Designing a minibinder against a C-type lectin domain from Mastacembelus armatus

The surface at stake here is a patch of a C-type lectin domain-containing protein from the fish Mastacembelus armatus. It is a mixed surface. Greasy and aromatic side chains from a helix and neighbouring strands form its middle, exposed backbone runs along its strands and loops, and several lysines and an arginine give its rim a positive charge. The binder is a minibinder of 88 residues that covers the patch with two helices, its first and its fourth. Structures and outcomes alike are computed: the complexes are predicted models, judged at the modelled interface, and nothing here is a laboratory measurement.

Target sequence: RRSAAELSTIKANLTERLQDKKSCPAGWTMFRCSCYLLSTQAGSWDKGRQDCRDREAELVTIDSYEEQVFVSALNKKDTWLGLNDIETEGTWKWADGTALTVKYWIMNQPDNGNGDPQYGEEDCGHLYHATKADGNWNDLRCNSILQWICEKMA
Starting binder sequence: MSVNEMFMENLINMLAQRLEIDAEIVKKRFEGIDEDQIEKNYEKLIEIIKKLVKENVDEDDIEEDAEKSLILFQLQFKQYKELKEAEQ

Predicted starting complex, target first:
Amino acid sequence: RRSAAELSTIKANLTERLQDKKSCPAGWTMFRCSCYLLSTQAGSWDKGRQDCRDREAELVTIDSYEEQVFVSALNKKDTWLGLNDIETEGTWKWADGTALTVKYWIMNQPDNGNGDPQYGEEDCGHLYHATKADGNWNDLRCNSILQWICEKMA
Amino acid sequence: MSVNEMFMENLINMLAQRLEIDAEIVKKRFEGIDEDQIEKNYEKLIEIIKKLVKENVDEDDIEEDAEKSLILFQLQFKQYKELKEAEQ
Repeated sequence: RRSAAELSTIKANLTERLQDKKSCPAGWTMFRCSCYLLSTQAGSWDKGRQDCRDREAELVTIDSYEEQVFVSALNKKDTWLGLNDIETEGTWKWADGTALTVKYWIMNQPDNGNGDPQYGEEDCGHLYHATKADGNWNDLRCNSILQWICEKMA
Repeated sequence: MSVNEMFMENLINMLAQRLEIDAEIVKKRFEGIDEDQIEKNYEKLIEIIKKLVKENVDEDDIEEDAEKSLILFQLQFKQYKELKEAEQ
């Protein structure tokens, strides 16, 4: 539930977007102050990151419940987020280097391949399509083949 | 772009992405909606969304896809209402 101060901030940000006449590229969806694009291709986490960077964007970051709900509803398949612990195992962060401020892991995740060495390290995070927005993040090997969501400032 | 145009463009783009169909196909389904009357057409918009899902999604997935599509609609409609209030 949002406070009056949070609502005022959201309102001011949306009003500023209107007054500045900023928009998203064709085919992207605007939500709050960002533009989002679900990829039409599938690939590794690194392929998704490079695709987003080629579009002057980054793999999606999630920093609020509203964004989590929006992003979770945008996809119909398992989808890469910017979520990773590539630099330091067990320390999850976003592709833009920022730390997590919210967490929406599936129960008992991340599990880094359940400790089984034949699955390797699961250093990349994705949305699992069949779980509700309150807990649908899962860790997976970064070379798995999924769609991705790009995000950039509007 | 006006608040009304932004709402309709976002709705069309998100549905096209989810359903994996051409945005022009989706746009055609909304051509009977007067953009100046979005609030009046709230229930009609929901009906169009449900029909699009039913026509383009496997039977086993219709309920879930409709739920997600309507969540996106409600989020966009909430944003629309906030922007309209700010214009006043």

On the binder's first helix, Asn10, Asn13 and Gln17 use their side chains to hydrogen-bond to target backbone at Met30, Trp28, and Gly27 and Leu38. Met14 lies against the target's Thr29, and Arg18 reaches the backbone of Ala73 and Asn75. On the fourth helix, Ile71, Leu72 and Leu75 cover a greasy strip that includes the target's Phe31, Val69, Phe70, Ala73 and Leu74. Around them, Asp65 pairs with the target's Lys76, Lys68 touches Ala73 and bonds to the backbone of His129, and Glu82 pairs with Arg32. This design is the first parent. Each trial edits the current parent, and an edited design replaces it only if it is a better predicted binder.

Trial 1 makes the edit Glu20Val, in the loop that follows the first helix. The edit is predicted to be neutral, and the parent stays. Glu20 forms a salt bridge with the target's Lys77, and Val20 has no steady contact in its place. The likely reading is that a charge pair at the edge of the interface adds little here.

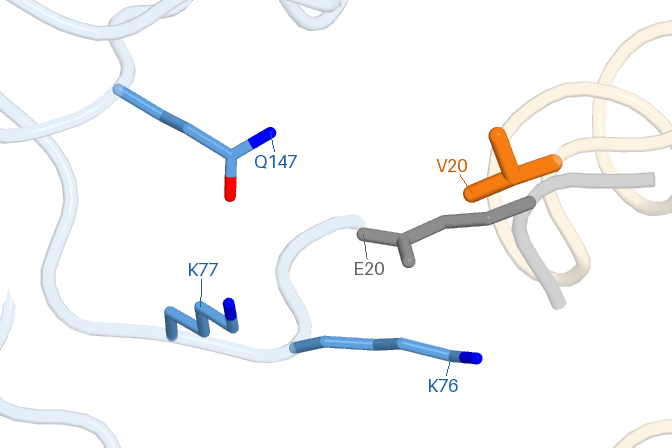
Close-up of Glu20Val, with the old side chain in gray, the new one in orange and the target's Lys76, Lys77 and Gln147 in blue. These views use one predicted model apiece and draw its polar contacts as dashes; the description keeps to bonds found in a majority of the models.

Trial 2 combines Met6Ile/Asp65Trp/Ala86Lys, touching the start of the first helix and both ends of the fourth helix's contact region. Together the edits are predicted to be strongly damaging, so the parent is kept. Ile6 has only a slight hold on the target's Met30, which Met6 covers better. Trp65 lies against Lys76 but cannot form the salt bridge that Asp65 makes, while residue 86 has no steady contact either way. Asn13 and Gln17 also lose their contacts at Gly27 and Trp28. Loss of the negative charge facing a lysine may contribute, but the trial cannot separate the edits.

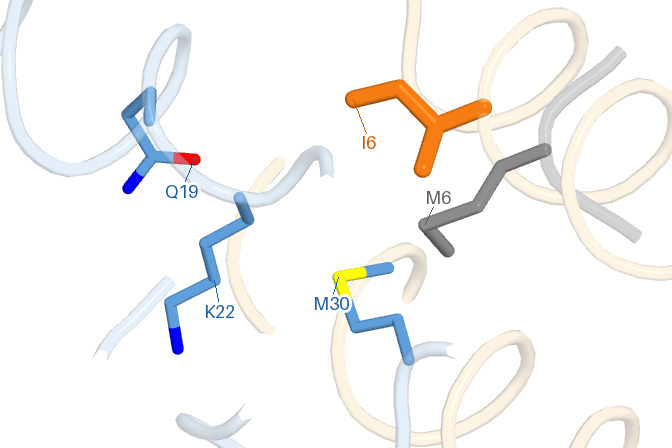
Close-up of Met6Ile, with the target's Gln19, Lys22 and Met30.

Trial 3 places Met6Val/Met14Phe/Arg18Phe along the first helix. The modelled interaction gets much weaker, and the parent is unchanged. Val6 makes slighter contact with the target's Met30, and Phe14 still rests on Thr29. Phe18 lies against Leu74 and Lys76 but gives up the side-chain bonds from Arg18 to the backbone of Ala73 and Asn75. Asn13 and Gln17 again lose contacts around Gly27 and Trp28. A plausible factor is that phenylalanine has no polar group to replace the arginine's bonds, though three edits share the result.

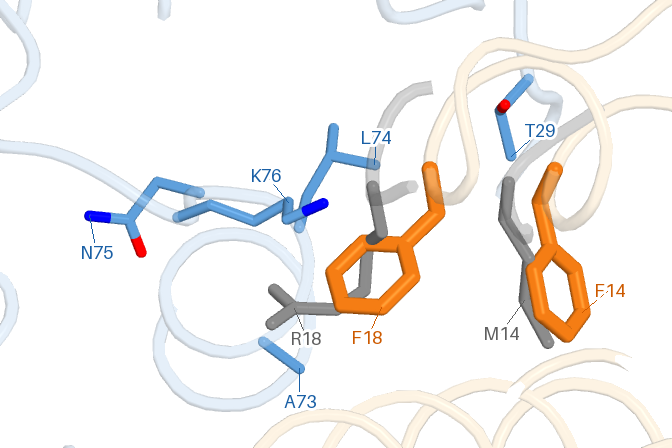
Close-up of Met14Phe and Arg18Phe, with the target's Thr29, Ala73, Leu74, Asn75 and Lys76.

Trial 4 tests Asn13Gln/Leu72Tyr/Glu85His, one edit on the first helix and two on the fourth. The set is predicted to be severely deleterious, and the parent remains. In the parent, Asn13 touches the target's Gly27 and bonds to the backbone of Trp28, Leu72 fills the space beside Phe70, Ala73 and Leu74, and Glu85 has no steady contact. The edited design gives no placement reliable enough to read, so its new contacts cannot explain the result or assign the blame.

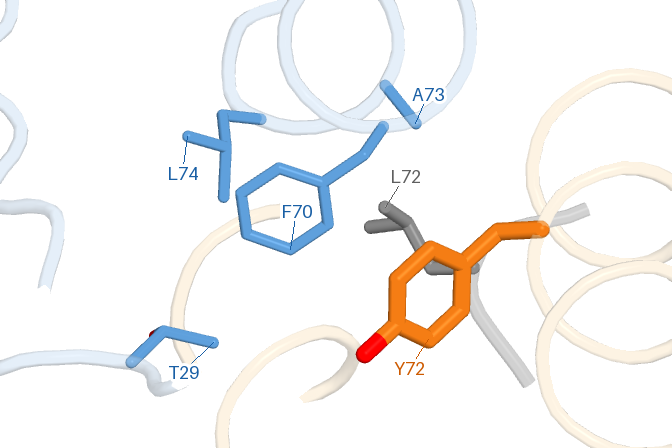
Close-up of Leu72Tyr, with the target's Thr29, Phe70, Ala73 and Leu74.

Trial 5 is a single edit, Lys68Leu, on the fourth helix. It makes a far poorer predicted binder, and the parent holds. Both side chains touch the target's Ala73, but Leu68 loses the hydrogen bond from Lys68 to the backbone of His129. Gln17, on the other helix, also loses its bond to the backbone of Leu38. The probable cause is that leucine keeps the greasy contact but has no polar end.

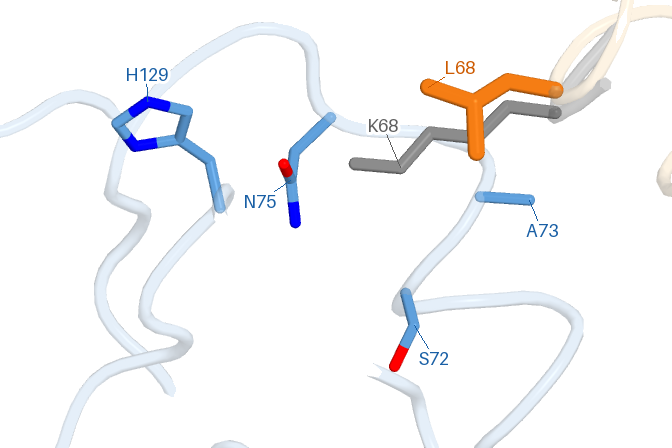
Close-up of Lys68Leu, with the target's Ser72, Ala73, Asn75 and His129.

Trial 6 makes Ile71Tyr, one turn of helix further on. The modelled interface deteriorates sharply, and the parent is not replaced. Ile71 sits against the target's small Ala73, whereas Tyr71 moves its contact to Val69. Lys68 then loses Ala73, and Leu75 loses Phe31 and Phe70. The bulk of tyrosine probably disturbs the close fit of its neighbours.

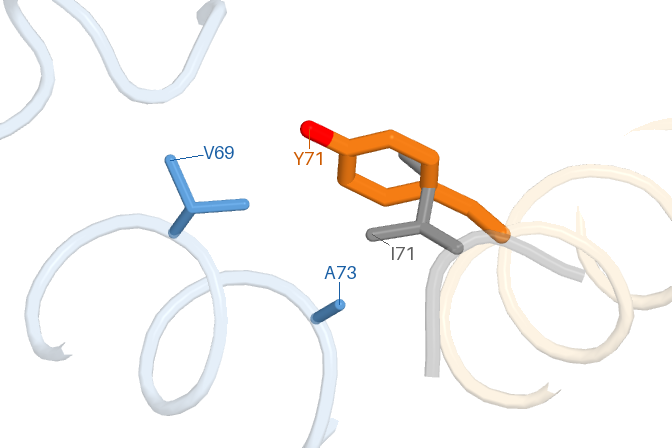
Close-up of Ile71Tyr, with the target's Val69 and Ala73.

Trial 7 tries Glu67Asp, also on the fourth helix. It is predicted to be tolerated, with no real change, so the parent carries on. Neither side chain has a steady contact with the target, and both carry a negative charge, which fits the flat result.

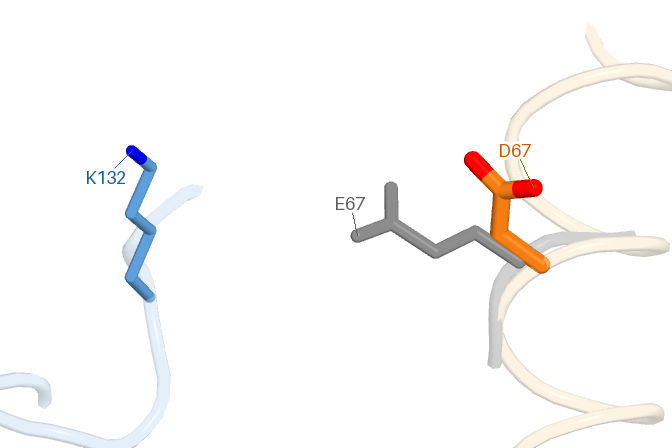
Close-up of Glu67Asp, with the target's Lys132.

Trial 8 returns to the first helix with Arg18Tyr alone. The edit is predicted to be damaging, and the parent stays in place. Tyr18 lies on the target's Leu74 and Lys76, and its own backbone bonds to Lys76, but the arginine's side-chain bonds to the backbone of Ala73 and Asn75 are gone. Contacts of Asn13 and Gln17 near Gly27 and Trp28 are lost as well. It seems that added aromatic contact does not make up for the lost polar ones.

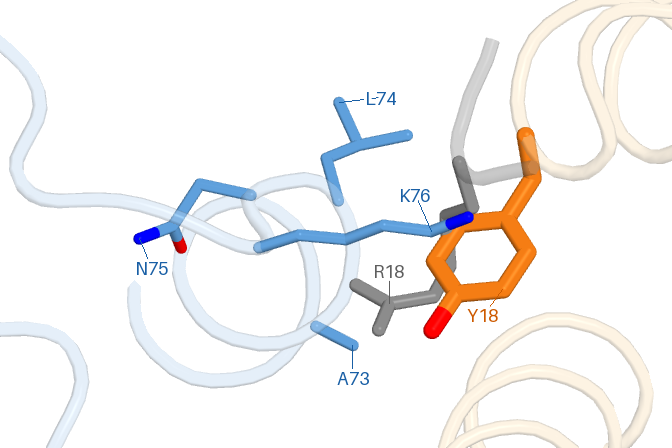
Close-up of Arg18Tyr, with the target's Ala73, Leu74, Asn75 and Lys76.

Trial 9 cuts back a greasy side chain with Leu75Ala, on the fourth helix. This gives a poorer predicted binder, and the parent survives. Leu75 touches the target's Phe31, Val69 and Phe70, while Ala75 keeps only Phe31. The binder shifts on the surface: Met14 gains Phe70, but Asn10 loses its contacts with Met30 and Asn13 loses Gly27. Alanine is probably too small to fill the space.

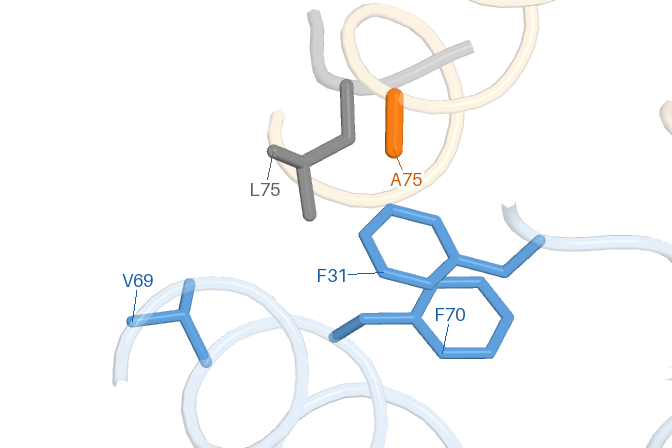
Close-up of Leu75Ala, with the target's Phe31, Val69 and Phe70.

Trial 10 joins Gln17Lys/Glu64Gln/Leu72Ile across both helices. The modelled interaction gets weaker, and the parent is retained. Lys17 makes only slight contacts where Gln17 bonds to Thr29 and to the backbone of Gly27 and Leu38. Residue 64 is marginal before and after, and Ile72 keeps the leucine's contacts with Phe70, Ala73 and Leu74. Arg18 and Lys68 gain some bonds, while Asn10 and Asn13 lose theirs to Met30 and Trp28. Losing the glutamine's amide is a reasonable suspect, but not an isolated one.

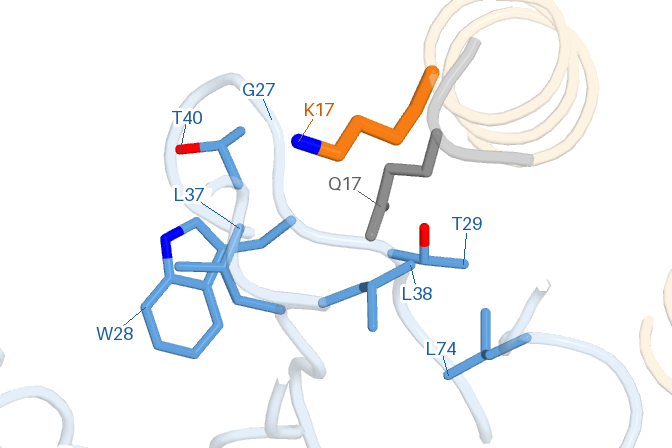
Close-up of Gln17Lys, with the target's Gly27, Trp28, Thr29, Leu37, Leu38, Thr40 and Leu74.

Trial 11 makes Met14Val, in the middle of the first helix's contact face. It is predicted to be beneficial, and the edited design becomes the new parent. Met14 touches only the target's Thr29; Val14 touches both Thr29 and Phe70, and its backbone hydrogen-bonds to Thr29. On the other helix, Leu75 gains contact with Glu66. The smaller side chain may let the helix sit more closely here.

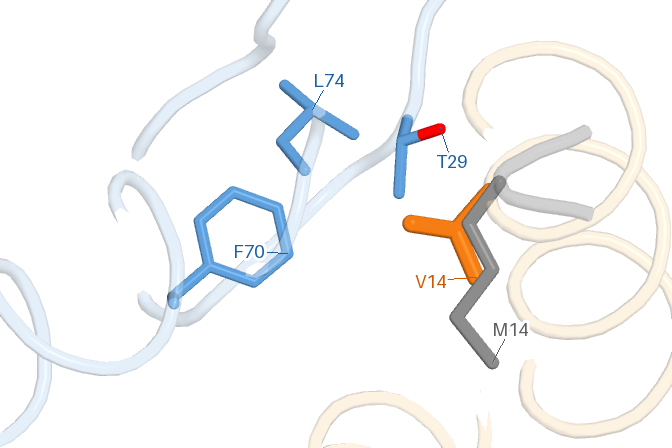
Close-up of Met14Val, with the target's Thr29, Phe70 and Leu74.

Trial 12 adds Glu20Gln/Ile71Val/Gln76Leu to that parent. The combination is predicted to be advantageous, and it becomes the parent in turn. Gln20 stays at the margin, and Val71 keeps the contact with the target's Ala73. Leu76 gives up the glutamine's bond to the backbone of Met30 for slight contacts with Thr29, Met30 and Phe31. Nearby, Gln79 gains a bond to the backbone of Met30 and contact with Phe31, and Asn10 gains Thr29. Those gains may offset the lost bond, but the share of each edit is unknown.

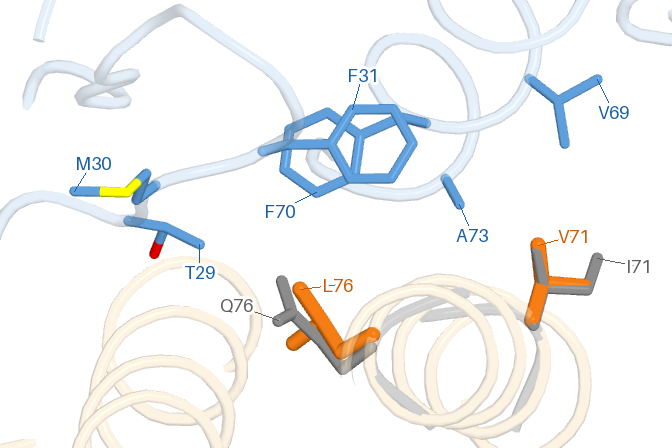
Close-up of Ile71Val and Gln76Leu, with the target's Thr29, Met30, Phe31, Val69, Phe70 and Ala73.

Trial 13 tests Gln17Phe/Arg18Lys/Lys68Leu. The result is a far poorer predicted binder, so the parent does not change. Phe17 spreads over the target's Thr29, Leu37, Leu38 and Leu74 but loses the glutamine's bonds to Thr29 and to the backbone of Gly27, Tyr36 and Leu38. Lys18 touches Leu74 without the arginine's backbone bonds, and Leu68 touches Ala73 and Lys76. Asn10 and Asn13 lose contacts too. The common thread is polar bonding traded for greasy contact, though the edits cannot be ranked.

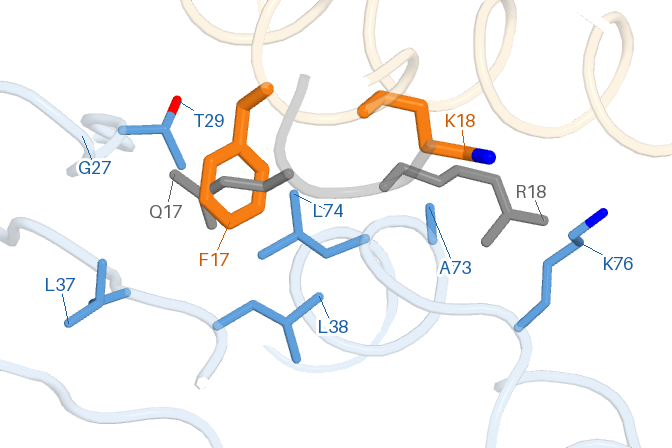
Close-up of Gln17Phe and Arg18Lys, with the target's Gly27, Thr29, Leu37, Leu38, Ala73, Leu74 and Lys76.

Trial 14 makes Arg18Lys by itself. Alone, it is predicted to be neutral, and the parent is kept. Lys18 preserves the bonds to the backbone of the target's Ala73 and Asn75 and adds contact with Leu74. A long, positively charged side chain appears to be enough at this position.

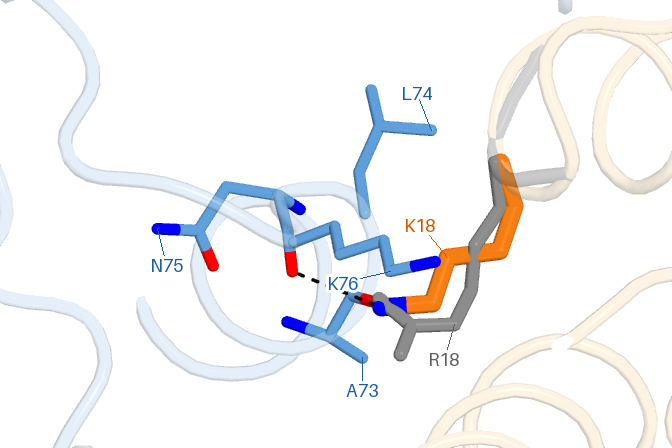
Close-up of Arg18Lys, with the target's Ala73, Leu74, Asn75 and Lys76.

Trial 15 makes Lys68Gln, again as a single edit. It is predicted to be tolerated, leaving the parent as it was. Gln68 touches the target's Ala73 more lightly than Lys68 does, and Arg18 loses its bond to the backbone of Asn75. Glutamine remains polar, which may be why it is accepted where leucine is not.

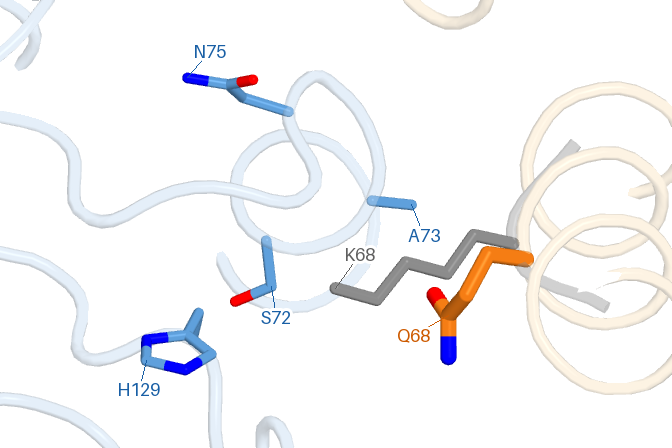
Close-up of Lys68Gln, with the target's Ser72, Ala73, Asn75 and His129.

Trial 16 combines Asn13Ser/Val57Trp/Glu82Gln, on the first helix, in a loop and on the fourth helix. Overall the modelled interface holds level, and the parent remains. Ser13 keeps the bond to the backbone of the target's Trp28 and adds one to Thr29, but loses Gly27. Trp57 finds no steady contact. Gln82 loses the salt bridge with Arg32, while the binder's Lys78 no longer sits close to that like-charged arginine. Gains and losses may cancel out.

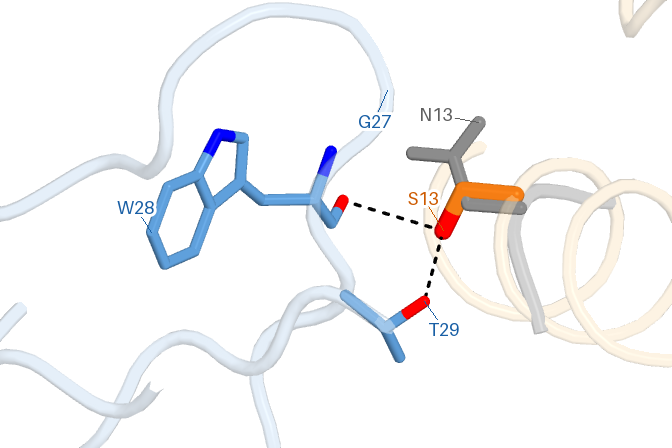
Close-up of Asn13Ser, with the target's Gly27, Trp28 and Thr29.

Trial 17 sets Asn10Ser/Val14Trp/Arg18Trp along the first helix. These edits are predicted to be highly damaging, and the parent stands. Ser10 keeps its bond to the backbone of the target's Met30 but loses the contacts with Thr29 and Met30 side chains. Trp14 exchanges Thr29 and Phe70 for Leu74, although its backbone bond to Thr29 remains. Trp18 covers Leu74, Asn75 and Lys76 and keeps only the bond to Ala73. Lys68 and Val71 both lose Ala73, so the large rings may be pushing the fourth helix away.

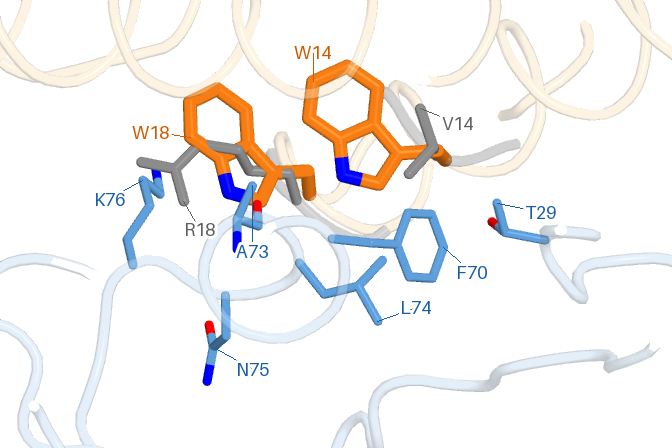
Close-up of Val14Trp and Arg18Trp, with the target's Thr29, Phe70, Ala73, Leu74, Asn75 and Lys76.

The overall best is therefore the design from trial 12, which carries Met14Val/Glu20Gln/Ile71Val/Gln76Leu relative to the start. It is a far better predicted binder than the starting design, with a confidently modelled interface.

Final binder sequence: MSVNEMFMENLINVLAQRLQIDAEIVKKRFEGIDEDQIEKNYEKLIEIIKKLVKENVDEDDIEEDAEKSLVLFQLLFKQYKELKEAEQ

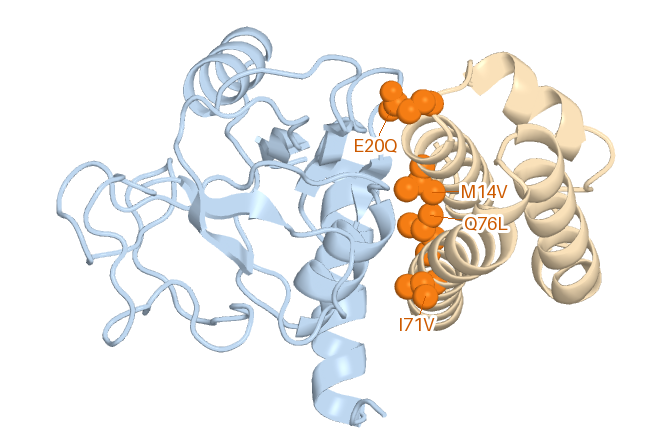
The whole final complex, with the target in pale blue, the binder in pale orange and the side chains that differ from the start as orange spheres.

What does this target want from a binder? The predictions favor two helices that lie close to the surface, with polar side chains on the first and a compact greasy strip on the fourth. On the first helix, position 14 favors valine over methionine, beside Thr29 and Phe70; the larger phenylalanine and tryptophan appear only in losing combinations. Position 18 favors a long, positively charged side chain that reaches the backbone of Ala73 and Asn75. Arginine and lysine serve about equally, tyrosine does worse alone, and phenylalanine and tryptophan fail in company. Positions 10, 13 and 17 seem to suit small or medium polar side chains that bond to exposed backbone from Gly27 to Met30 and at Leu38, but their edits were never tested alone.

On the fourth helix, position 75 needs more bulk than alanine, and leucine fills the space by Phe31, Val69 and Phe70. Position 71, facing Ala73, favors a modest branched side chain: tyrosine is strongly damaging, while valine belongs to a winning set. Leucine at 72 is the safest choice, with its alternatives tested only in losing groups. Position 68 should stay polar, since lysine and glutamine are comparable and leucine is much worse. Asp65 opposite Lys76 is worth keeping, with some doubt, whereas the charge pairs made by residues 20 and 82 look dispensable. Above all, the predictions warn against buying greasy or aromatic contact with lost hydrogen bonds to the target's backbone, or with bulk that disturbs the fit of the two helices.